The target was a type II peptidyl carrier protein from Streptomycetaceae.

Target sequence: MWDHKFETLLRDRLPGLDADAPLTEDLPLAAFGLDSMATVGLIVAIEEDYGTPLPDDAVTPANFITPGTVWELVSSLDGAGR

Starting nanobody, numbered sequentially rather than by an antibody scheme: QVQLQESGGGLVQAGGSLRLSCAASGYTPRILKEGWYRQAPGKEREFVAAILWNGSTTYADSVKGRFTISRDNAKNTVYLQMNSLKPEDTAVYYCAAVVEEGNIFTVYWGQGTQVTVSS

Predicted complex (target, then binder):
Amino acid sequence: MWDHKFETLLRDRLPGLDADAPLTEDLPLAAFGLDSMATVGLIVAIEEDYGTPLPDDAVTPANFITPGTVWELVSSLDGAGR
Amino acid sequence: QVQLQESGGGLVQAGGSLRLSCAASGYTPRILKEGWYRQAPGKEREFVAAILWNGSTTYADSVKGRFTISRDNAKNTVYLQMNSLKPEDTAVYYCAAVVEEGNIFTVYWGQGTQVTVSS
């Protein structure tokens, strides 16, 4: 579904998820340690990778509930305006 | 409401330096991230640098080693020290902050400050 770089980026912000536990599409990120600080750290990492700020309306906790919703956001940046 | 005001832009020769400031005012209950972005004419706004509330910093590859972001918490001010400036650094530089307000994130932008680097 997503690449290894995305998986590593997201796992780095989930201290509650064991390294051998699967990062599933519907995993509730907050239950595994994604707090407000970790969320904005993830936002900055995405902005660095894509070289552009996220749209203001994408900067919302709702986009960071699961790996699936984060991946949808990231995928939309690649395909936005194309 | 948070208000951001950039200053410190101007005209500088290539190889020169500038320091940008971004002062935050108003009600600021929890600023999670502050950053600098830039937009050259005819281009998309691009990421330059960010600082998180815990002091962690991140830079675009194009500015690493030349630009330094820092924060003075007593003054609610973020700085961007820009050294070894190049003509391709010419842009309007914007400060932005992500603030946690209740259970939402709000993004605030400054009005921008022009940086022009002549060859």

All structures and binding effects described here were computed, and none was measured.

## Mutant 1

The starting binder, which had no reliable pose on the target, received two swaps: leucine 32 to asparagine and asparagine 54 to leucine. The modelled interaction got weaker, and the starting design remained the current lead. The mutant could not be placed reliably either, so no contacts explained the loss.

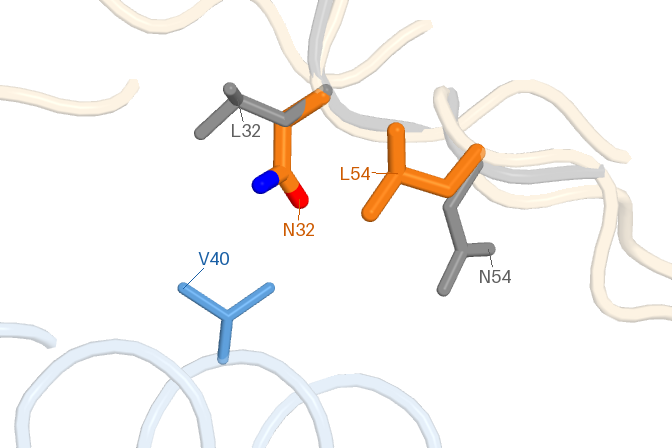
Leucine 32 to asparagine and asparagine 54 to leucine near target Val40, with the old binder laid onto the new pose (old side chains gray, new ones orange, target residues blue). Only one of the repeated predictions is pictured each time, with dashes for its possible hydrogen bonds; only those that persist from model to model count as bonds in the text.

## Mutant 2

Tryptophan 53 to alanine and valine 107 to arginine were made in the same unplaced binder. The modelled interaction became far stronger, and this mutant became the current lead. Ala53 rested against target Met37, while Arg107 formed salt bridges with target Glu47 and Asp56 and a hydrogen bond to the target's Leu54 backbone. Removing a bulky ring or placing a positive charge beside acidic residues could each have helped, but neither swap was tested alone.

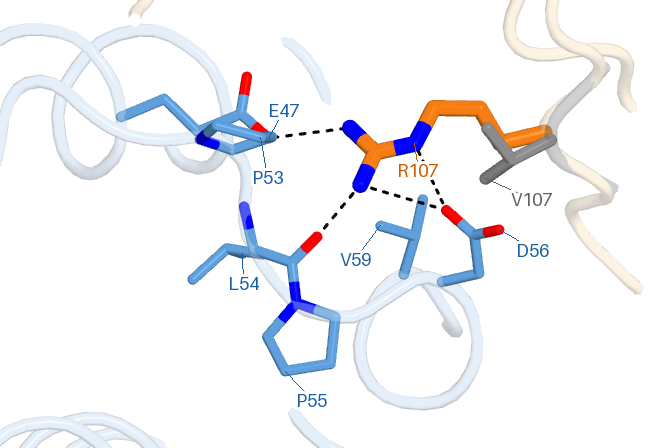
Valine 107 to arginine, with target Glu47, Leu54 and Asp56.

## Mutant 3

Asparagine 103 to glycine removed a CDR3 side chain that only grazed target Pro61. The modelled interaction was essentially unchanged, and the swap was dropped. Gly103 stayed at the margin, and the loss of binder Phe47's contact with target Val44 and binder Phe105's with target Thr60 carried no evident cost.

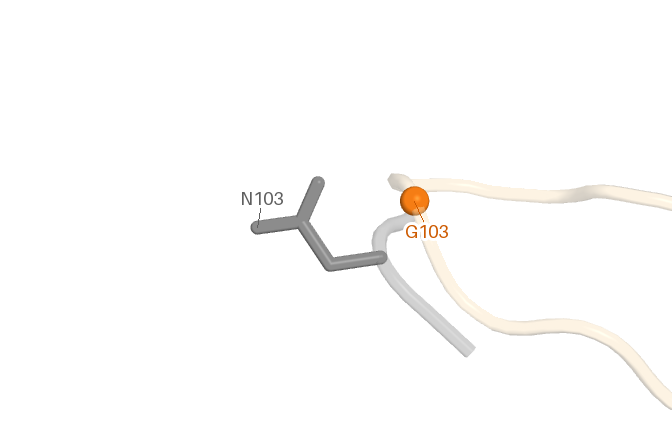
Asparagine 103 to glycine, with no target residue close enough to draw.

## Mutant 4

Threonine 58 to serine shortened a residue lying against target Val44 and Glu48, while isoleucine 104 to glutamate replaced one with no stable contact. Together they strengthened the modelled interaction and were carried into the current lead. Ser58 now only brushed its neighbours, but Glu104 hydrogen-bonded to target Thr60, and binder Phe47 gained packing against target Gly51. The new hydrogen bond was a plausible cause, although the swaps were not separated.

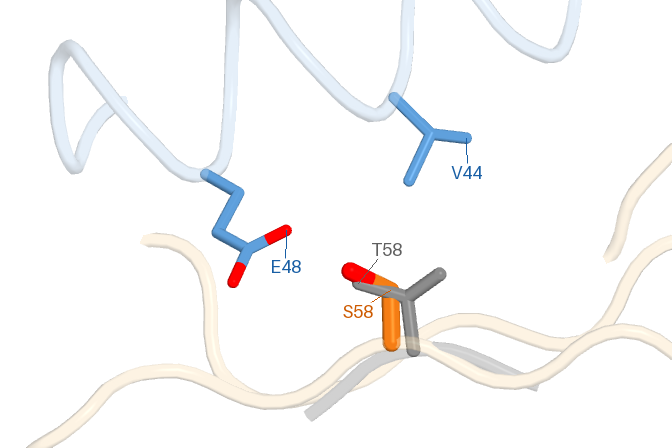
Threonine 58 to serine, beside target Val44 and Glu48.

## Mutant 5

Leucine 32 to isoleucine was paired with leucine 52 to tyrosine. Both leucines had touched target Val40, and Leu52 also met target Met37. The modelled interaction was far weaker, and the pair was discarded. No reliable pose remained, so crowding by the large tyrosine or the beta-branched isoleucine was only a conjecture.

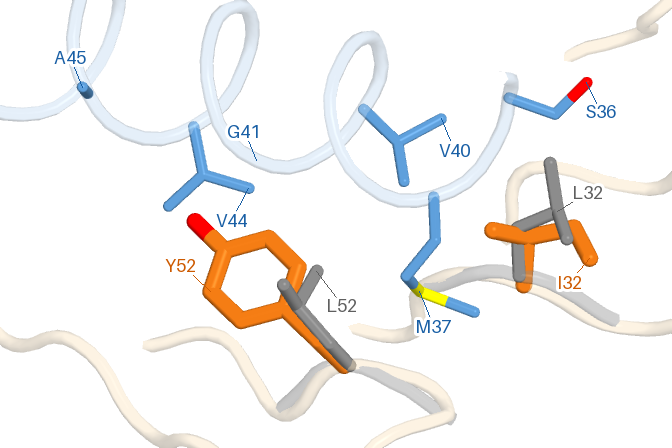
Leucine 52 to tyrosine and leucine 32 to isoleucine, laid onto the earlier pose near target Met37, Val40 and Gly41.

## Mutant 6

Leucine 52 to aspartate altered the same contact with target Met37 and Val40, and asparagine 103 to proline changed the residue skirting target Pro61. The modelled interaction weakened, so neither was kept. Asp52 retained Met37 but lost Val40, and binder Phe47 lost its packing against target Gly51. A carboxylate probably suited this nonpolar patch poorly, though proline may also have constrained CDR3.

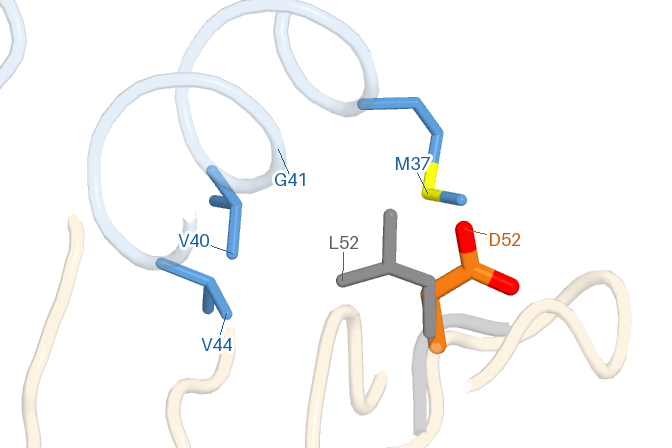
Leucine 52 to aspartate, with target Met37, Val40, Gly41 and Val44.

## Mutant 7

Valine 98 to isoleucine accompanied phenylalanine 105 to leucine. Val98 had touched target Val59, whereas Phe105 spanned target Ser36, Thr39, Val40, Ile43, Val59, Thr60 and Pro61. The modelled interaction held about level, and the current lead stood. Leu105 reached only Val40 and Pro61, but Ile98 extended to Val40 and Ile43 while keeping Val59. The larger residue at 98 may have compensated for the smaller one at 105.

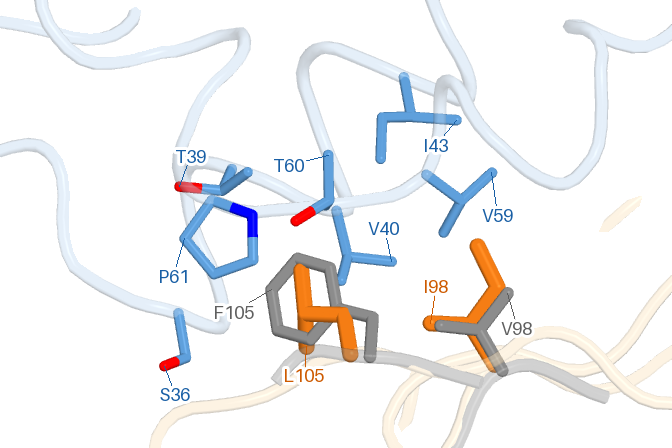
Phenylalanine 105 to leucine and valine 98 to isoleucine, with target Val40, Ile43, Val59 and Pro61.

## Mutant 8

Leucine 32 to glutamine changed a CDR1 residue resting on target Val40. This swap alone weakened the modelled interaction and was rejected. Gln32 still met Val40, as binder Lys33 now did, but binder Phe47 lost target Val44. A polar amide was probably a poorer partner than leucine for the valine's methyl groups.

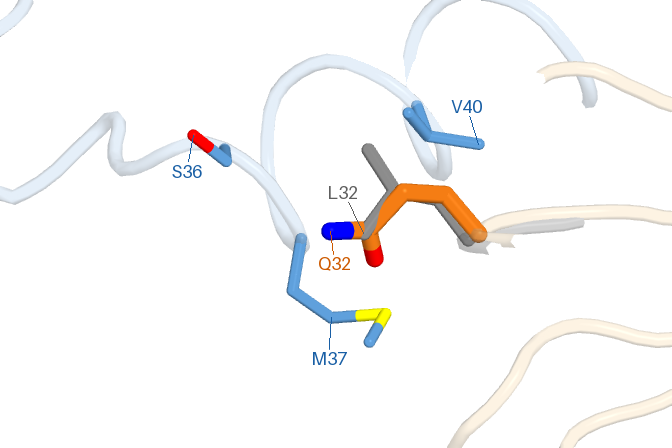
Leucine 32 to glutamine, with target Ser36, Met37 and Val40.

## Mutant 9

Phenylalanine 105 to histidine replaced the ring that bridged the target's Val40 helix and its Val59 to Pro61 segment. The result was a weaker modelled interaction, and phenylalanine stayed. His105 gained a hydrogen bond to the Val59 backbone but lost target Val40, Ile43 and Thr60. The polar bond apparently did not repay the lost hydrophobic packing.

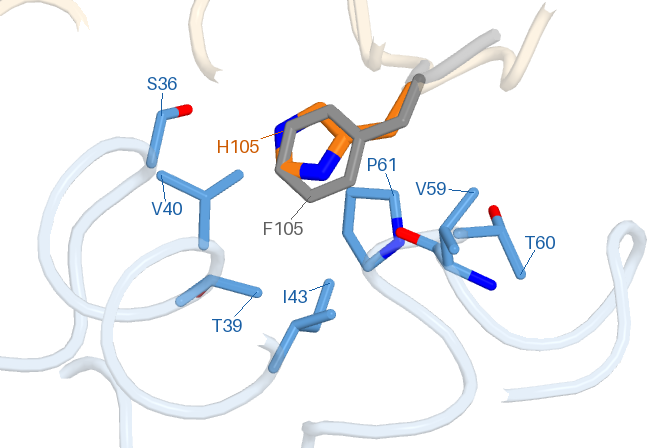
Phenylalanine 105 to histidine, with target Val40, Ile43, Val59 and Thr60.

## Mutant 10

Asparagine 103 to methionine put a longer, nonpolar side chain at the position grazing target Pro61. It made no appreciable difference to the modelled interaction and was not retained. Met103 also scarcely reached Pro61, suggesting that this position lay too far out to add packing.

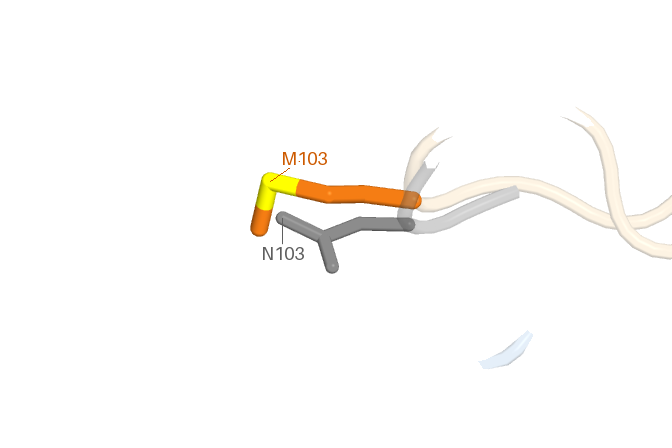
Asparagine 103 to methionine, with no target residue within drawing distance.

## Mutant 11

Arginine 107 to serine removed a side chain that, in the current lead, paired with target Glu47 and hydrogen-bonded to the target's Leu54 backbone. The modelled interaction stayed about the same, and arginine remained in place. Ser107 simply lay against target Asp56. Arginine's polar contacts thus seemed dispensable here, hinting that removal of Trp53 had mattered in mutant 2.

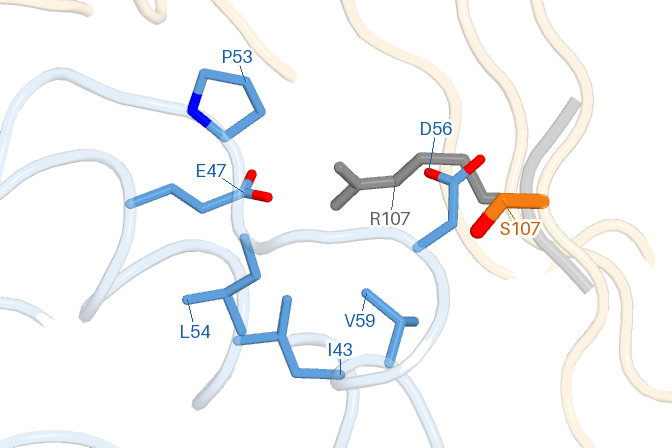
Arginine 107 to serine, with target Glu47, Leu54 and Asp56.

## Mutant 12

Arginine 30 to leucine and leucine 32 to phenylalanine changed residues that had brushed target Met37 and rested on target Val40, respectively. The modelled interaction lost strength, and both were dropped. Leu30 made no stable contact. Phe32 spread over target Ser36, Met37 and Val40, but binder Leu52 lost the latter two, so the ring may have displaced a useful neighbour.

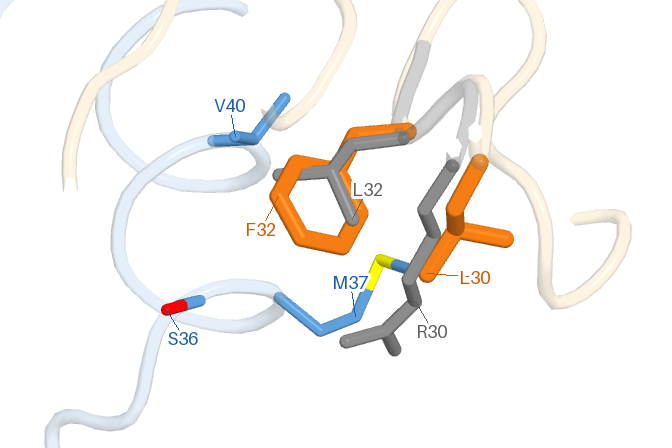
Leucine 32 to phenylalanine and arginine 30 to leucine, with target Ser36, Met37 and Val40.

## Mutant 13

Lysine 33 to methionine replaced a residue that lay against target Val44 and formed a salt bridge with target Glu47. The modelled interaction grew stronger, making this mutant the current lead. Met33 covered target Val40 as well as Val44, and binder Leu32 gained target Ser36. An uncharged, flexible chain probably fitted these valines well enough to outweigh the salt bridge, without the cost of partly burying a charge.

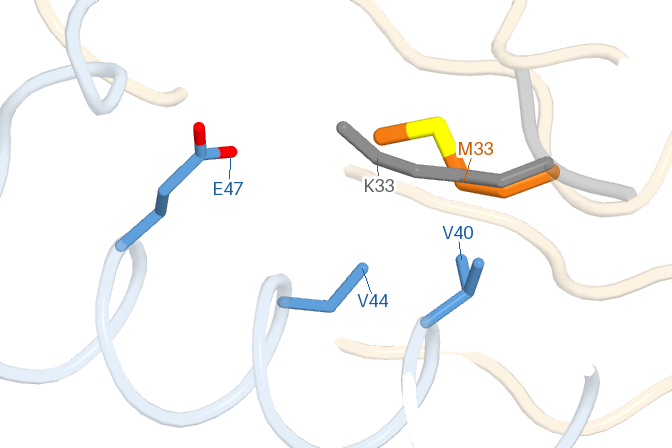
Lysine 33 to methionine, with target Val40, Val44 and Glu47.

## Mutant 14

Proline 29 to phenylalanine was combined with asparagine 54 to aspartate. Pro29 had no lasting target contact, and Asn54 only skimmed target Met37. Little changed in the modelled interaction, and neither swap was adopted. Phe29 made no stable contact and Asp54 remained marginal, as expected of peripheral positions.

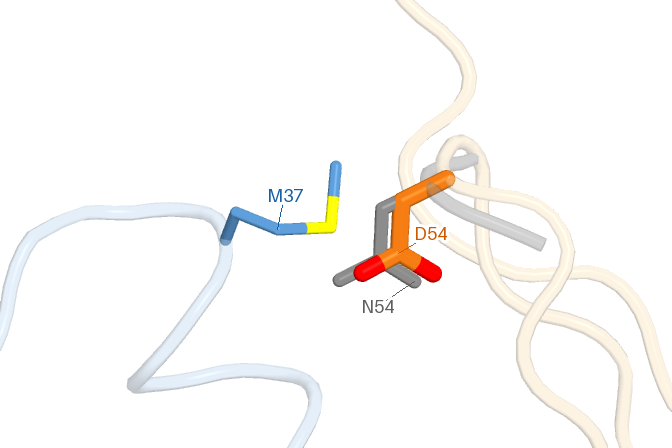
Asparagine 54 to aspartate, beside target Met37.

## Mutant 15

Asparagine 54 to aspartate, at the edge of target Met37, recurred with glutamate 34 to arginine, at a site without steady target contact. Again the modelled interaction was about level, and the current lead was retained. Asp54 still only skimmed Met37, and Arg34 found no target partner, which probably explained why the charge reversal mattered so little.

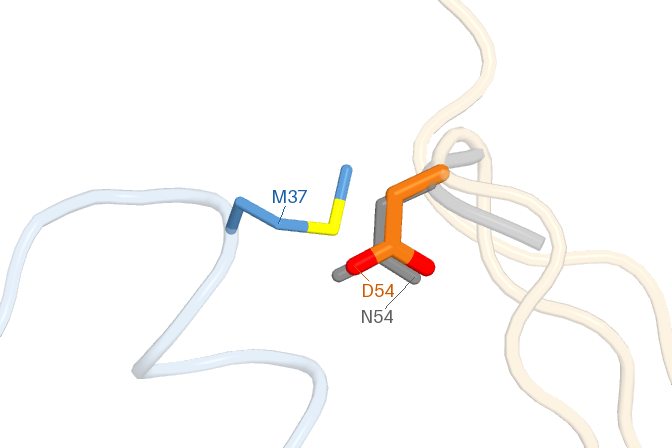
Asparagine 54 to aspartate in this mutant, with target Met37.

## Mutant 16

Serine 58 to isoleucine enlarged a residue barely reaching target Val44 and Glu48, while phenylalanine 105 to methionine removed the ring spanning the target's Val40 and Val59 patch. The modelled interaction came out weaker, and the pair was set aside. Ile58 met Val44, but Met105 lost target Ile43 and Thr60. Binder Phe47 also lost its packing against target Glu47 and Gly51 and its backbone hydrogen bond to the latter. Disruption at either site could have been responsible.

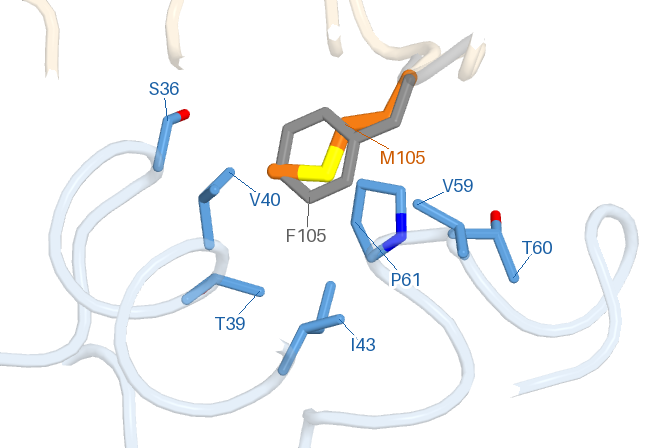
Phenylalanine 105 to methionine, with target Val40, Ile43, Val59 and Thr60.

## Mutant 17

Glutamate 104 to arginine and phenylalanine 105 to isoleucine replaced the hydrogen-bond partner of target Thr60 and the broadly packed ring beside it. The modelled interaction became far weaker, and neither was kept. Arg104 had no stable contact, Ile105 held only target Val59 and Pro61, and binder Val98 lost Val59. Losing the hydrogen bond and much of the packing together probably accounted for the large drop.

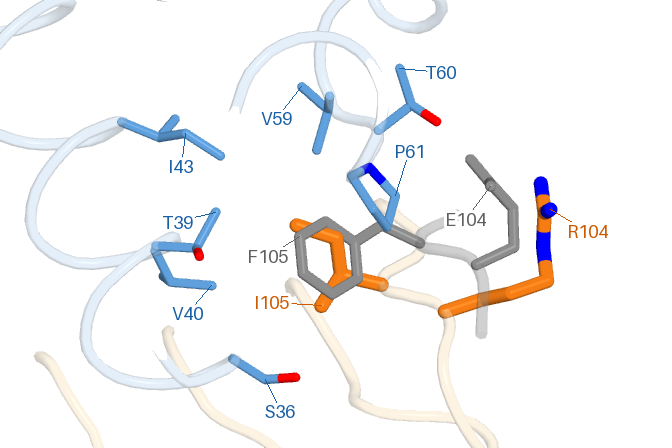
Phenylalanine 105 to isoleucine and glutamate 104 to arginine, with target Val40, Val59, Thr60 and Pro61.

## What the predictions favored

Mutant 13 was the best design overall, with a confidently predicted interface and a far stronger modelled interaction than the start. It carried lysine 33 to methionine, tryptophan 53 to alanine, threonine 58 to serine, isoleucine 104 to glutamate and valine 107 to arginine.

Final sequence: QVQLQESGGGLVQAGGSLRLSCAASGYTPRILMEGWYRQAPGKEREFVAAILANGSTSYADSVKGRFTISRDNAKNTVYLQMNSLKPEDTAVYYCAAVVEEGNEFTRYWGQGTQVTVSS

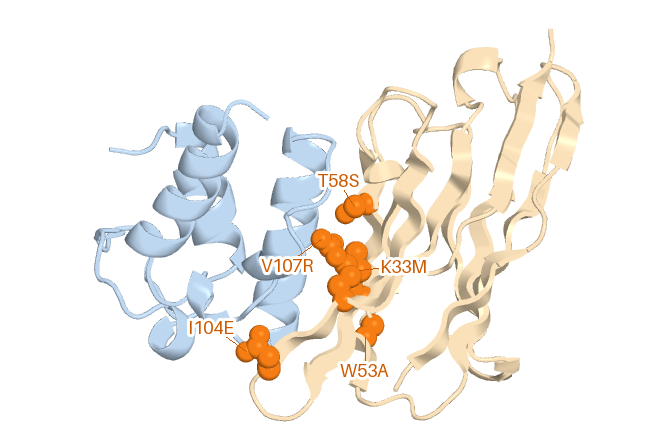
The final complex, with the target pale blue, the binder pale orange and side chains that differ from the start as orange spheres.

The predictions favored nonpolar cover for the target helix bearing Met37, Val40, Ile43 and Val44. Single swaps supported leucine at binder position 32, methionine at 33 and phenylalanine at 105, although leucine at 105 was tolerated alongside Ile98. Paired swaps pointed less firmly to leucine at 52, a small residue at 53 and a hydrogen-bond acceptor at 104 for target Thr60.

The binder's framework completed the interface, though these residues were never varied: Tyr37, Phe47, Lys64 and Trp109 met target Glu47, Gly51, Glu48 and Asp56, respectively. Salt bridges from binder positions 33 and 107 appeared unnecessary, and swaps at 29, 34, 54 and 103 brought no gain. The predictions argued against polar residues at 32, 52 and 105, aromatic bulk at 32 or 52, and giving up the Phe105 ring without replacing its packing.